Target, the chemotaxis protein CheW from Burkholderiaceae (possibly one domain of it): MLFVQFTLDQDRYVLDSSQIERVLPLAPLKVMPGVPAWVAGIFEYEGAPVPVIDLAALALGRRSHERLSTRLALVYYPHKSSTGVEPRRLGILLERATRTLSLDASAFGHAGVEATDARYLGPIARDAEGLVQWVRIEHVLPAPVQAQLFAESAA

Starting design, a helical minibinder of 66 residues: MSEEEREEIKEDLKDVFESYMSEGSEASDVELVKEVAKYAKSLAKKGKYEQVIYLMENFLELVEEQ

Modelled complex:
Amino acid sequence: MLFVQFTLDQDRYVLDSSQIERVLPLAPLKVMPGVPAWVAGIFEYEGAPVPVIDLAALALGRRSHERLSTRLALVYYPHKSSTGVEPRRLGILLERATRTLSLDASAFGHAGVEATDARYLGPIARDAEGLVQWVRIEHVLPAPVQAQLFAESAA
Amino acid sequence: MSEEEREEIKEDLKDVFESYMSEGSEASDVELVKEVAKYAKSLAKKGKYEQVIYLMENFLELVEEQ
Repeated sequence: MLFVQFTLDQDRYVLDSSQIERVLPLAPLKVMPGVPAWVAGIFEYEGAPVPVIDLAALALGRRSHERLSTRLALVYYPHKSSTGVEPRRLGILLERATRTLSLDASAFGHAGVEATDARYLGPIARDAEGLVQWVRIEHVLPAPVQAQLFAESAA
Repeated sequence: MSEEEREEIKEDLKDVFESYMSEGSEASDVELVKEVAKYAKSLAKKGKYEQVIYLMENFLELVEEQ
């Protein structure tokens, strides 16, 4: 499988590249009031507003650094509604998201303990550079936040 | 400018440069130049002129190695 690698401080993480539409440079974001601090805002993509979250803010409580290597990953979020699951565009700010990594899914194993507040942290693999953890995109948004970002308020 | 800032600029630029060069097209070359120019502009707006100079010196070195 092909993954996009990023970091949180000194720790390596990956996203499944099949869930990524595009990796973009940082773009200016419009502030979105009334959402958690880790929701970075909204940007326009192909004529439509797309919500953006900051993964460093979600996981570490600090905003992502505006470094050249900081990317905006445009992903397909599997949004559950009353009528089923449909993909919605979501931006994720990722630090140092400039490399890909090829690993088999079978190389990933359980960390042994799951944290309830960090359900987006998935299984762990090891490569020549050390440990890497798979982030589960489907778990990054709590249900109330999904409702705020993808609700009929956009209609 | 700190030693840490120098290393960050050099590392980030190399990573982004290599990301674009893996495509090996004229379109990706133009996008790389645009991104570096936009980043240099953002540094200059923050008054980080030493960082701009260091960024551009390293960018020219990478370009000349091609």

The site on the target was largely made of loops. One stretch, Glu66 to Ser69, placed the greasy Leu68 among charged and polar neighbours, with Arg71, Arg96, Thr98, Arg99 and the Pro25 to Pro28 segment around it. The starting binder met the arginines with acidic side chains and covered Leu68 with Leu13, Val16, Glu35 and Tyr39 from its first two helices. All structures and binding outcomes here were computed, with no affinity measurements behind them.

In round 1, the binder with Glu11→Phe was predicted to bind far less avidly than the running best, at that point the starting design. Glu11, in helix 1, had formed a salt bridge with the target's Arg96, and the variant could not be placed reliably on the target. Trading a complementary charge for an exposed aromatic ring was the likely cost.

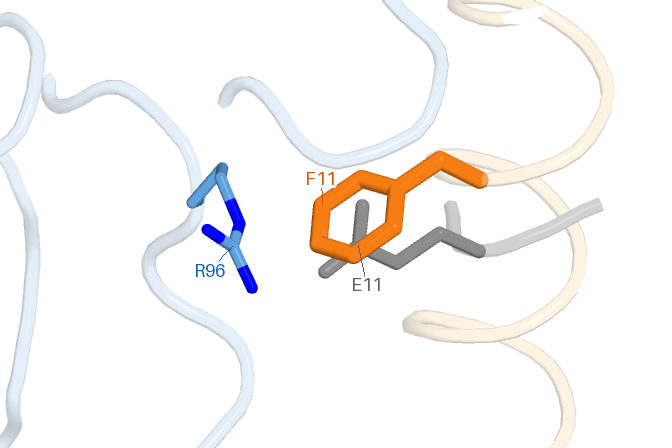
Glu11→Phe beside Arg96, with the old side chain in gray, the new one in orange and the target in blue. Dashes in these pictures mark polar contacts in a single prediction; the discussion ignores those that don't recur across predictions.

The computed verdict on round 2, Asp12→Tyr/Leu13→Ile/Ser19→Leu, was greatly reduced binding. In helix 1, Asp12 had paired with the target's Arg67 and hydrogen bonded to Ser69, Leu13 had rested on Leu68, and Ser19 had grazed Thr98. No dependable complex emerged. Replacing a compact carboxylate with a bulky ring was a plausible cause, though the edits could not be separated.

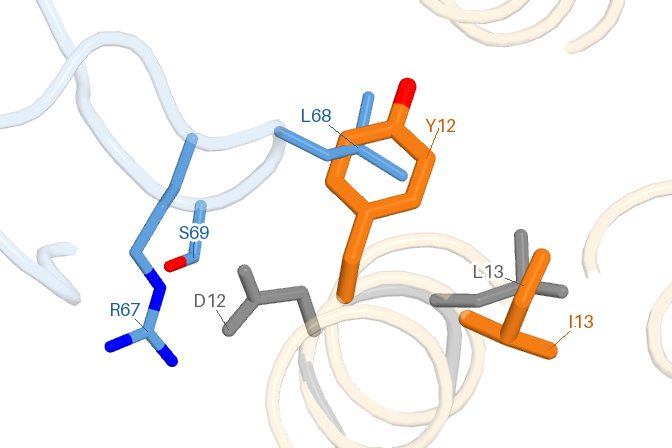
Asp12→Tyr and Leu13→Ile, laid onto the earlier pose near the target's Arg67, Leu68 and Ser69.

Where Asp12→Thr/Leu13→Met/Glu35→Ser was made, in round 3, predicted affinity fell steeply, and the binding geometry was again uncertain. Glu35, in helix 2, had bridged to the target's Arg71 while touching Pro25 and Leu68. Threonine and serine can hydrogen bond but carry no charge, so the variant probably suffered from leaving Arg67 and Arg71 short of acidic partners.

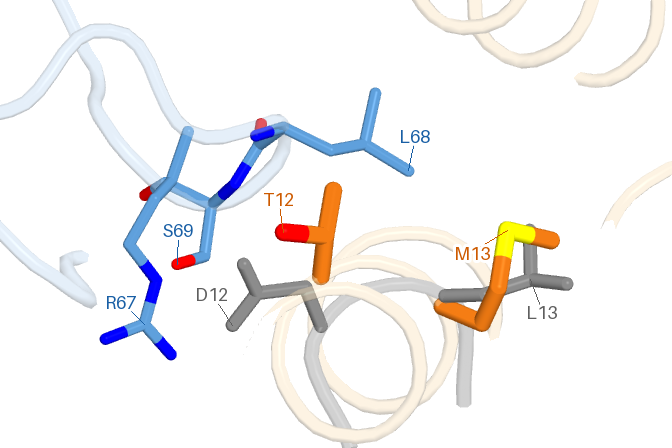
Asp12→Thr and Leu13→Met, superposed on the earlier pose with the target's Arg67, Leu68 and Ser69.

The binder with Val16→Thr, in round 4, was expected to bind less avidly than the running best. Threonine has nearly the shape of valine and still lay against the target's Leu68, but Asp12 lost its hold on Arg67 and Glu35 left Leu68. A hydroxyl in place of a methyl apparently suited this nonpolar contact poorly.

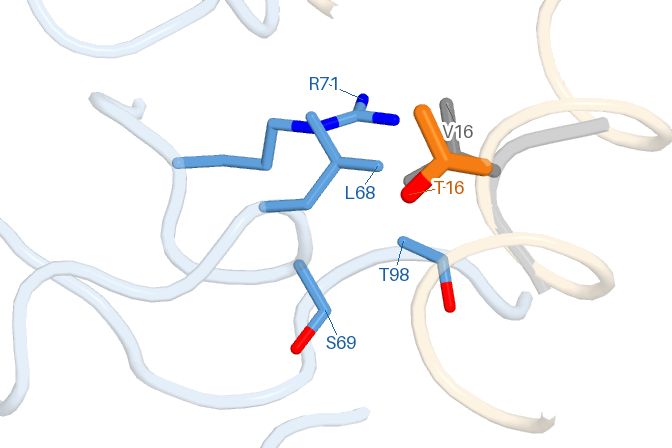
Val16→Thr among the target's Leu68, Ser69, Arg71 and Thr98.

For round 5, Asp15→Glu/Ser19→Ala/Ser42→Phe, the predicted verdict was improved binding, and the variant became the running best. Ser42, in helix 2, had made no lasting contact, whereas Phe42 spread across the target's Leu26, Ala27, Pro28 and Glu66. Glu15 bridged to Arg96 where Asp15 had engaged Thr98 and Arg99, and Ala19 remained marginal.

Elsewhere, Asp12 exchanged its Arg67 salt bridge for hydrogen bonds to the backbone of Leu68 and Ser69. Val16 reached Ser69, while Leu13 drew back from Leu68 and Glu35 from Pro25. A broad ring covering a mostly nonpolar patch was the most visible gain, but no edit was tested alone.

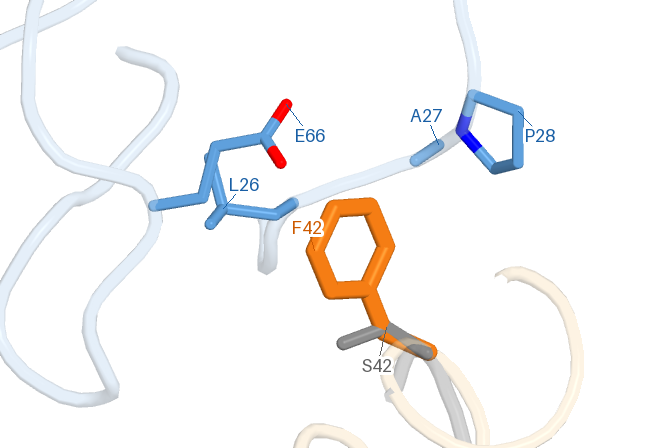
Ser42→Phe against the target's Leu26, Ala27, Pro28 and Glu66, with the old binder laid onto the new pose.

With Glu35→Gln/Lys38→Arg/Phe42→Met, in round 6, modelled affinity dropped. Gln35 touched the target's Pro25 and hydrogen bonded to the Leu68 backbone, but gave up the Arg71 salt bridge. Arg38 only brushed Pro25, on which Lys38 had rested, and Met42 retained just Glu66 of the ring's partners. Asp12 reverted from the backbone to its Arg67 salt bridge. Lost charge pairing and thinner nonpolar cover may both have mattered.

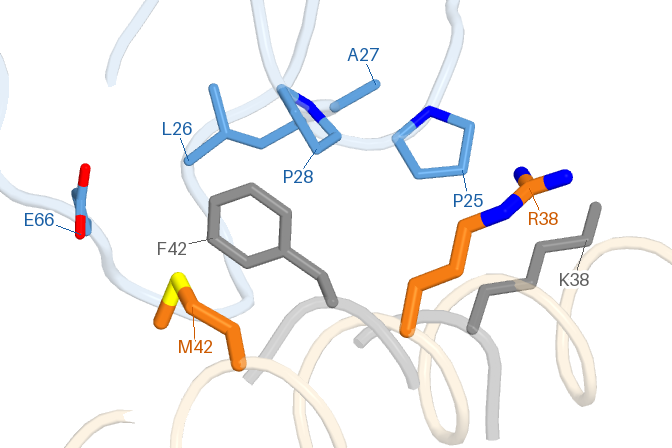
Phe42→Met and Lys38→Arg beside the target's Pro25, Leu26, Ala27, Pro28 and Glu66.

Round 7's binder, with Glu15→Pro/Tyr39→Ala/Phe42→Tyr, was predicted to bind much less avidly than the running best. Tyr39, in helix 2, had lain along the target's Glu66, Arg67 and Leu68 and hydrogen bonded to the Glu66 backbone. The variant had no trustworthy placement, but each edit was suspect: alanine removed that ring, proline removed Arg96's partner and could distort helix 1, and Tyr42 brought a hydroxyl to a largely nonpolar patch.

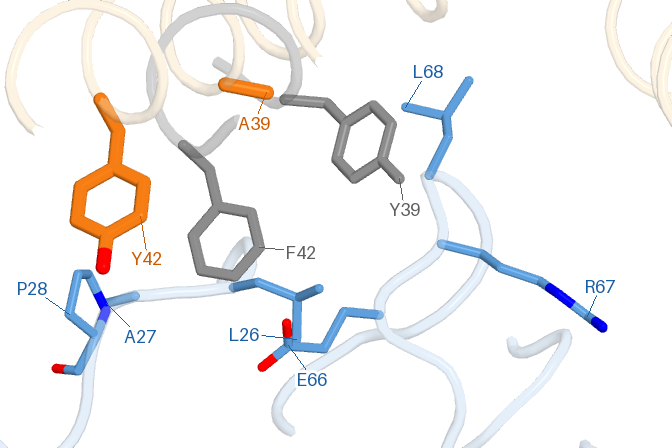
Phe42→Tyr and Tyr39→Ala, laid onto the earlier pose by the target's Leu26 to Pro28 and Glu66 to Leu68.

The computed verdict on Asp12→Pro/Val16→Leu/Tyr20→Lys, in round 8, was reduced binding. Pro12 still touched the target's Arg67 but could not reproduce the aspartate's hydrogen bonds to Leu68 and Ser69. Leu16 kept Leu68 and lost Ser69, and Lys20 lacked even the tyrosine's slight contact with Arg71. Leu13 returned to Leu68, which apparently did not make up for the missing polar bonds.

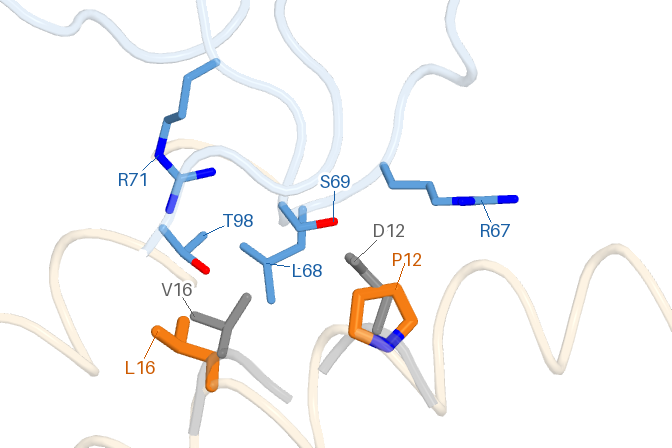
Asp12→Pro and Val16→Leu with the target's Arg67, Leu68, Ser69, Arg71 and Thr98.

Where Leu13→Met/Ala19→Pro/Lys46→Gln was made, in round 9, predicted affinity fell sharply. Met13 gained contact with the target's Leu68, but Pro19 lost the light touch on Thr98, and neutral Gln46, in helix 2, could not keep the lysine's salt bridge with Glu66. These modest shifts did not fully explain the drop, and proline may also have strained helix 1.

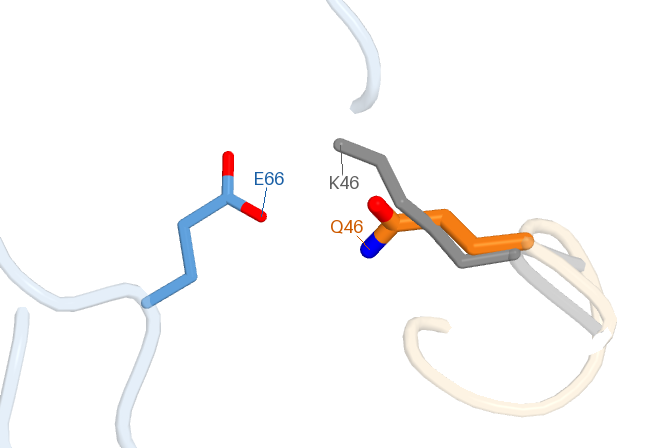
Lys46→Gln opposite the target's Glu66.

In round 10, the binder with Glu15→Thr/Tyr39→Phe/Phe42→Met was expected to bind far less avidly than the running best. Thr15 touched the target's Thr98 instead of bridging to Arg96, although Glu11 took up that arginine. Phe39 kept Arg67 and Leu68 but lost Glu66, and Met42 again left Leu26, Ala27 and Pro28 uncovered. As in round 6, Asp12 lost its backbone hydrogen bonds, hinting that the ring at 42 helped seat the whole binder.

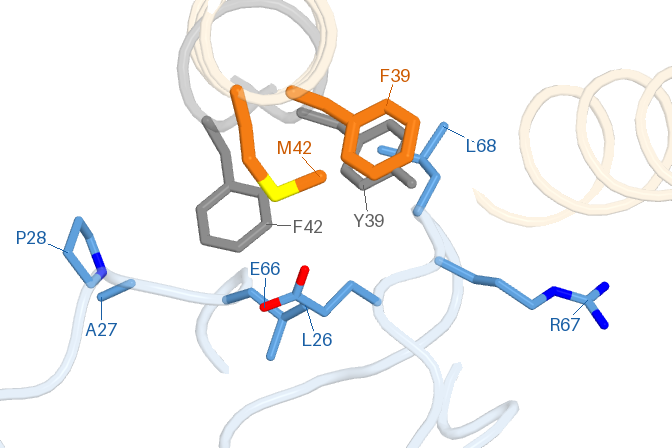
Tyr39→Phe and Phe42→Met near the target's Leu26 to Pro28 and Glu66 to Leu68.

For round 11, Lys38→Arg/Tyr39→Asn/Phe42→Leu, the predicted verdict was much weaker binding, with no convincing arrangement of the complex. The original side chains had together covered the target's Pro25 to Pro28 and Glu66 to Leu68. A small amide and a branched aliphatic group probably could not supply the flat surface of the two rings.

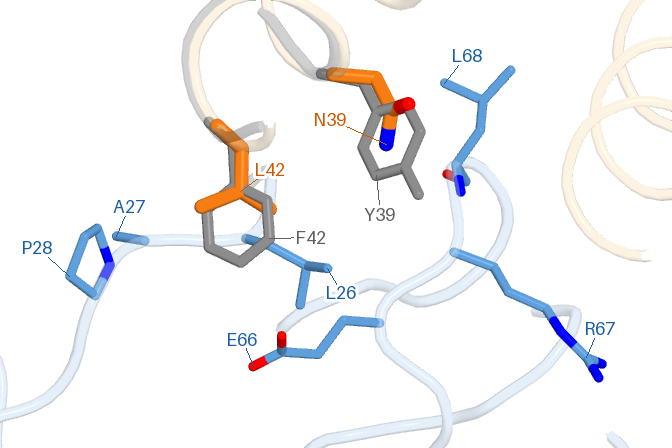
Tyr39→Asn and Phe42→Leu, superposed on the earlier pose with the target's Leu26 to Pro28 and Glu66 to Leu68.

With Met56→Ile, in round 12, computed affinity was essentially preserved. Neither side chain at this helix 3 position made sustained contact with the target, so a conservative swap presumably had little to alter. The edit was not carried forward.

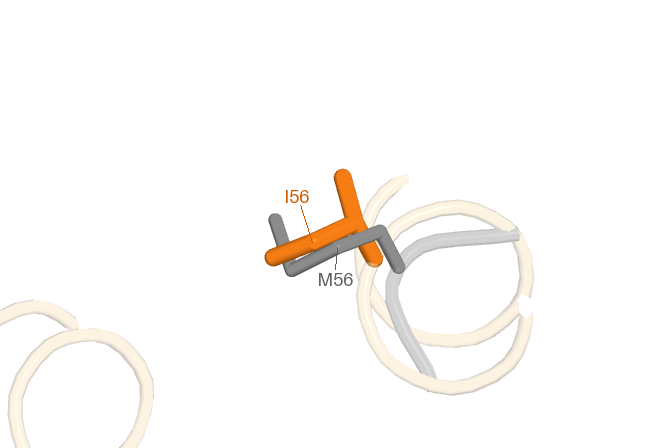
Met56→Ile, with no target residue near enough to be drawn.

The binder with Glu15→Ile/Tyr20→Arg/Val36→Ala, in round 13, was predicted to bind far less avidly than the running best. Ile15 lay against the target's Thr98 and gave up Arg96, Arg20 found no stable partner, and Ala36, like the valine, only skimmed Leu68. Glu11 and Asp12 gained salt bridges while Glu8 lost its own, so the contacts gave no simple explanation. Removing an acid and adding a base probably suited this arginine-rich surface badly.

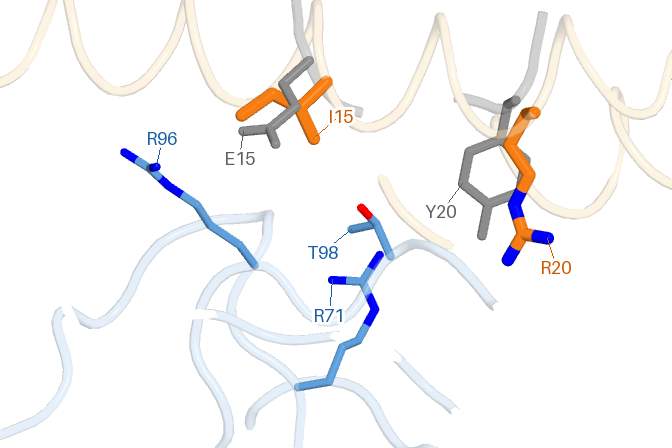
Glu15→Ile and Tyr20→Arg with the target's Arg71, Arg96 and Thr98.

The modelled verdict on round 14, Glu8→Asp/Tyr20→Phe/Lys46→Arg, was roughly unchanged binding, and the running best stayed. Asp8, in helix 1, still paired with the target's Arg67, though with less side-chain contact, and Arg46 still paired with Glu66. Phe20 lost only a faint contact with Arg71. Charge seemed to matter more than exact shape at 8 and 46.

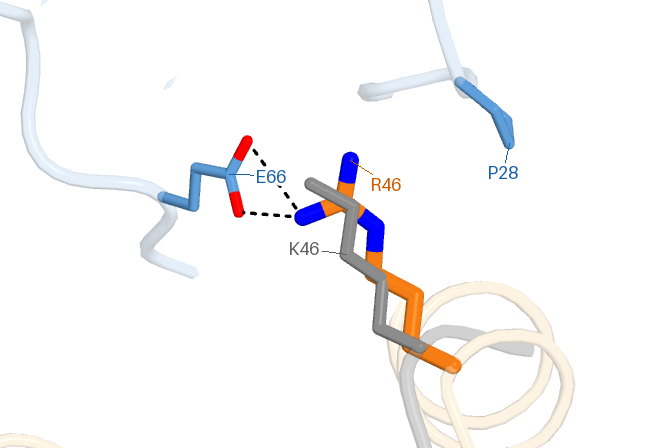
Lys46→Arg beside the target's Pro28 and Glu66.

Where Glu35→Asp was made, in round 15, predicted affinity climbed, giving a new running best. The aspartate kept the salt bridge with the target's Arg71 and also nestled against it, while the binder's Tyr20 gained a hydrogen bond to the same arginine. Shortening the side chain by a methylene probably held Arg71 where both could engage it.

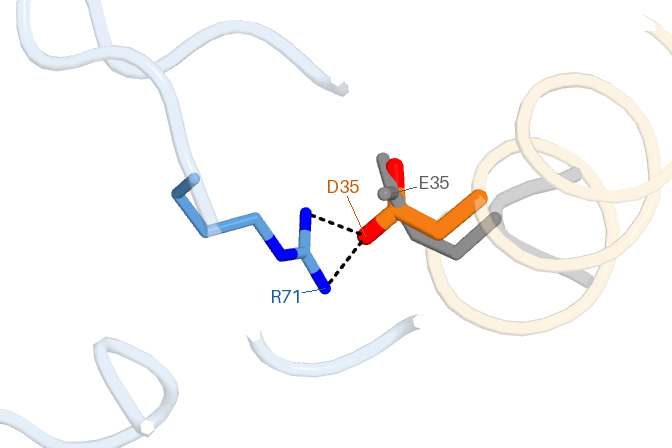
Glu35→Asp and the target's Arg71.

In round 16, the binder with Glu8→Asp/Asp12→Tyr/Lys46→Leu was expected to bind much less avidly than the running best, and no reliable complex was found. Asp8 had been tolerated in round 14, so suspicion fell on the other edits. Tyrosine removed the carboxylate that had bonded to the target's Leu68 and Ser69, and leucine removed a charged partner of Glu66.

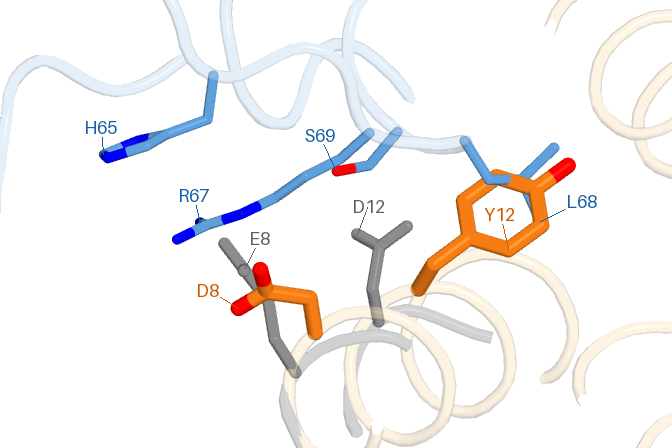
Asp12→Tyr and Glu8→Asp, laid onto the earlier pose near the target's His65, Arg67, Leu68 and Ser69.

The predicted verdict on Glu8→Tyr/Asp12→Trp/Asp35→Thr, in round 17, was severely reduced binding. The binder lost the acids that had served the target's Arg67, the Leu68 and Ser69 backbone, and Arg71, and its position became indeterminate. Large rings and a neutral threonine were probably poor substitutes for those carboxylates.

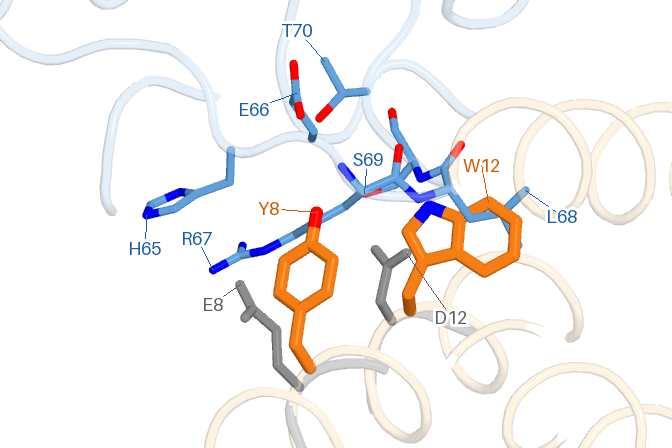
Asp12→Trp and Glu8→Tyr, superposed on the earlier pose with the target's His65 to Thr70.

With Glu31→Gln/Tyr39→Phe/Leu55→Tyr, in round 18, computed affinity rose, and the variant became the running best. Leu55 had made no lasting contact, but Tyr55 reached from helix 3 to lie against the target's Leu68 and hydrogen bond to its backbone. Phe39 lost the hydroxyl's bond to Glu66 yet stayed along Glu66, Arg67 and Leu68. Position 31, in helix 2, remained clear of the target.

Asp12 and Val36 also closed on Leu68 and Lys46 on Glu66, while Asp35 kept only its salt bridge. Fuller enclosure of Leu68 was a likely reason for the gain, although no edit was isolated. Phe39 had also appeared in the weaker variant of round 10, so its own contribution remained uncertain.

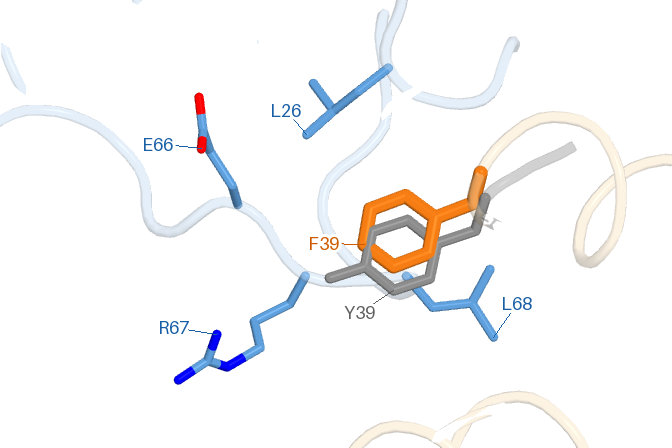
Tyr39→Phe with the target's Leu26, Glu66, Arg67 and Leu68.

That variant was the best overall. It carried Asp15→Glu/Ser19→Ala/Glu31→Gln/Glu35→Asp/Tyr39→Phe/Ser42→Phe/Leu55→Tyr, had a confidently modelled interface, and was predicted to bind far better than the starting design.

Its sequence: MSEEEREEIKEDLKEVFEAYMSEGSEASDVQLVKDVAKFAKFLAKKGKYEQVIYYMENFLELVEEQ

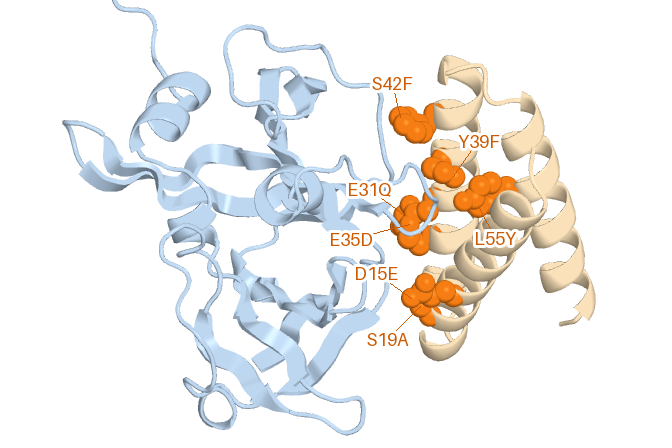
The final complex, with the target in pale blue, the binder in pale orange and side chains changed from the start as orange spheres.

The predictions favored a binder that surrounded the target's Leu68 with Val16, Val36, an aromatic ring at 39 and Tyr55, and laid Phe42 over Leu26, Ala27 and Pro28. Asp12 appeared central, bonding to Ser69 and the loop backbone, and every variant that replaced it fared worse, though always alongside other edits. Around this core they favored matched charges: an acid at 8 for Arg67, glutamate at 15 for Arg96, aspartate at 35 with Tyr20 for Arg71, and lysine or arginine at 46 for Glu66, which Lys48 also engaged in the final design.

They disfavored neutralizing those charges, putting bulky rings at 11 or 12, making position 16 polar, giving up the rings at 39 and 42, and placing proline in helix 1. Only the effects at 11, 16, 35 and the indifferent position 56 were tested singly, so the other preferences rested on combined edits and their modelled contacts.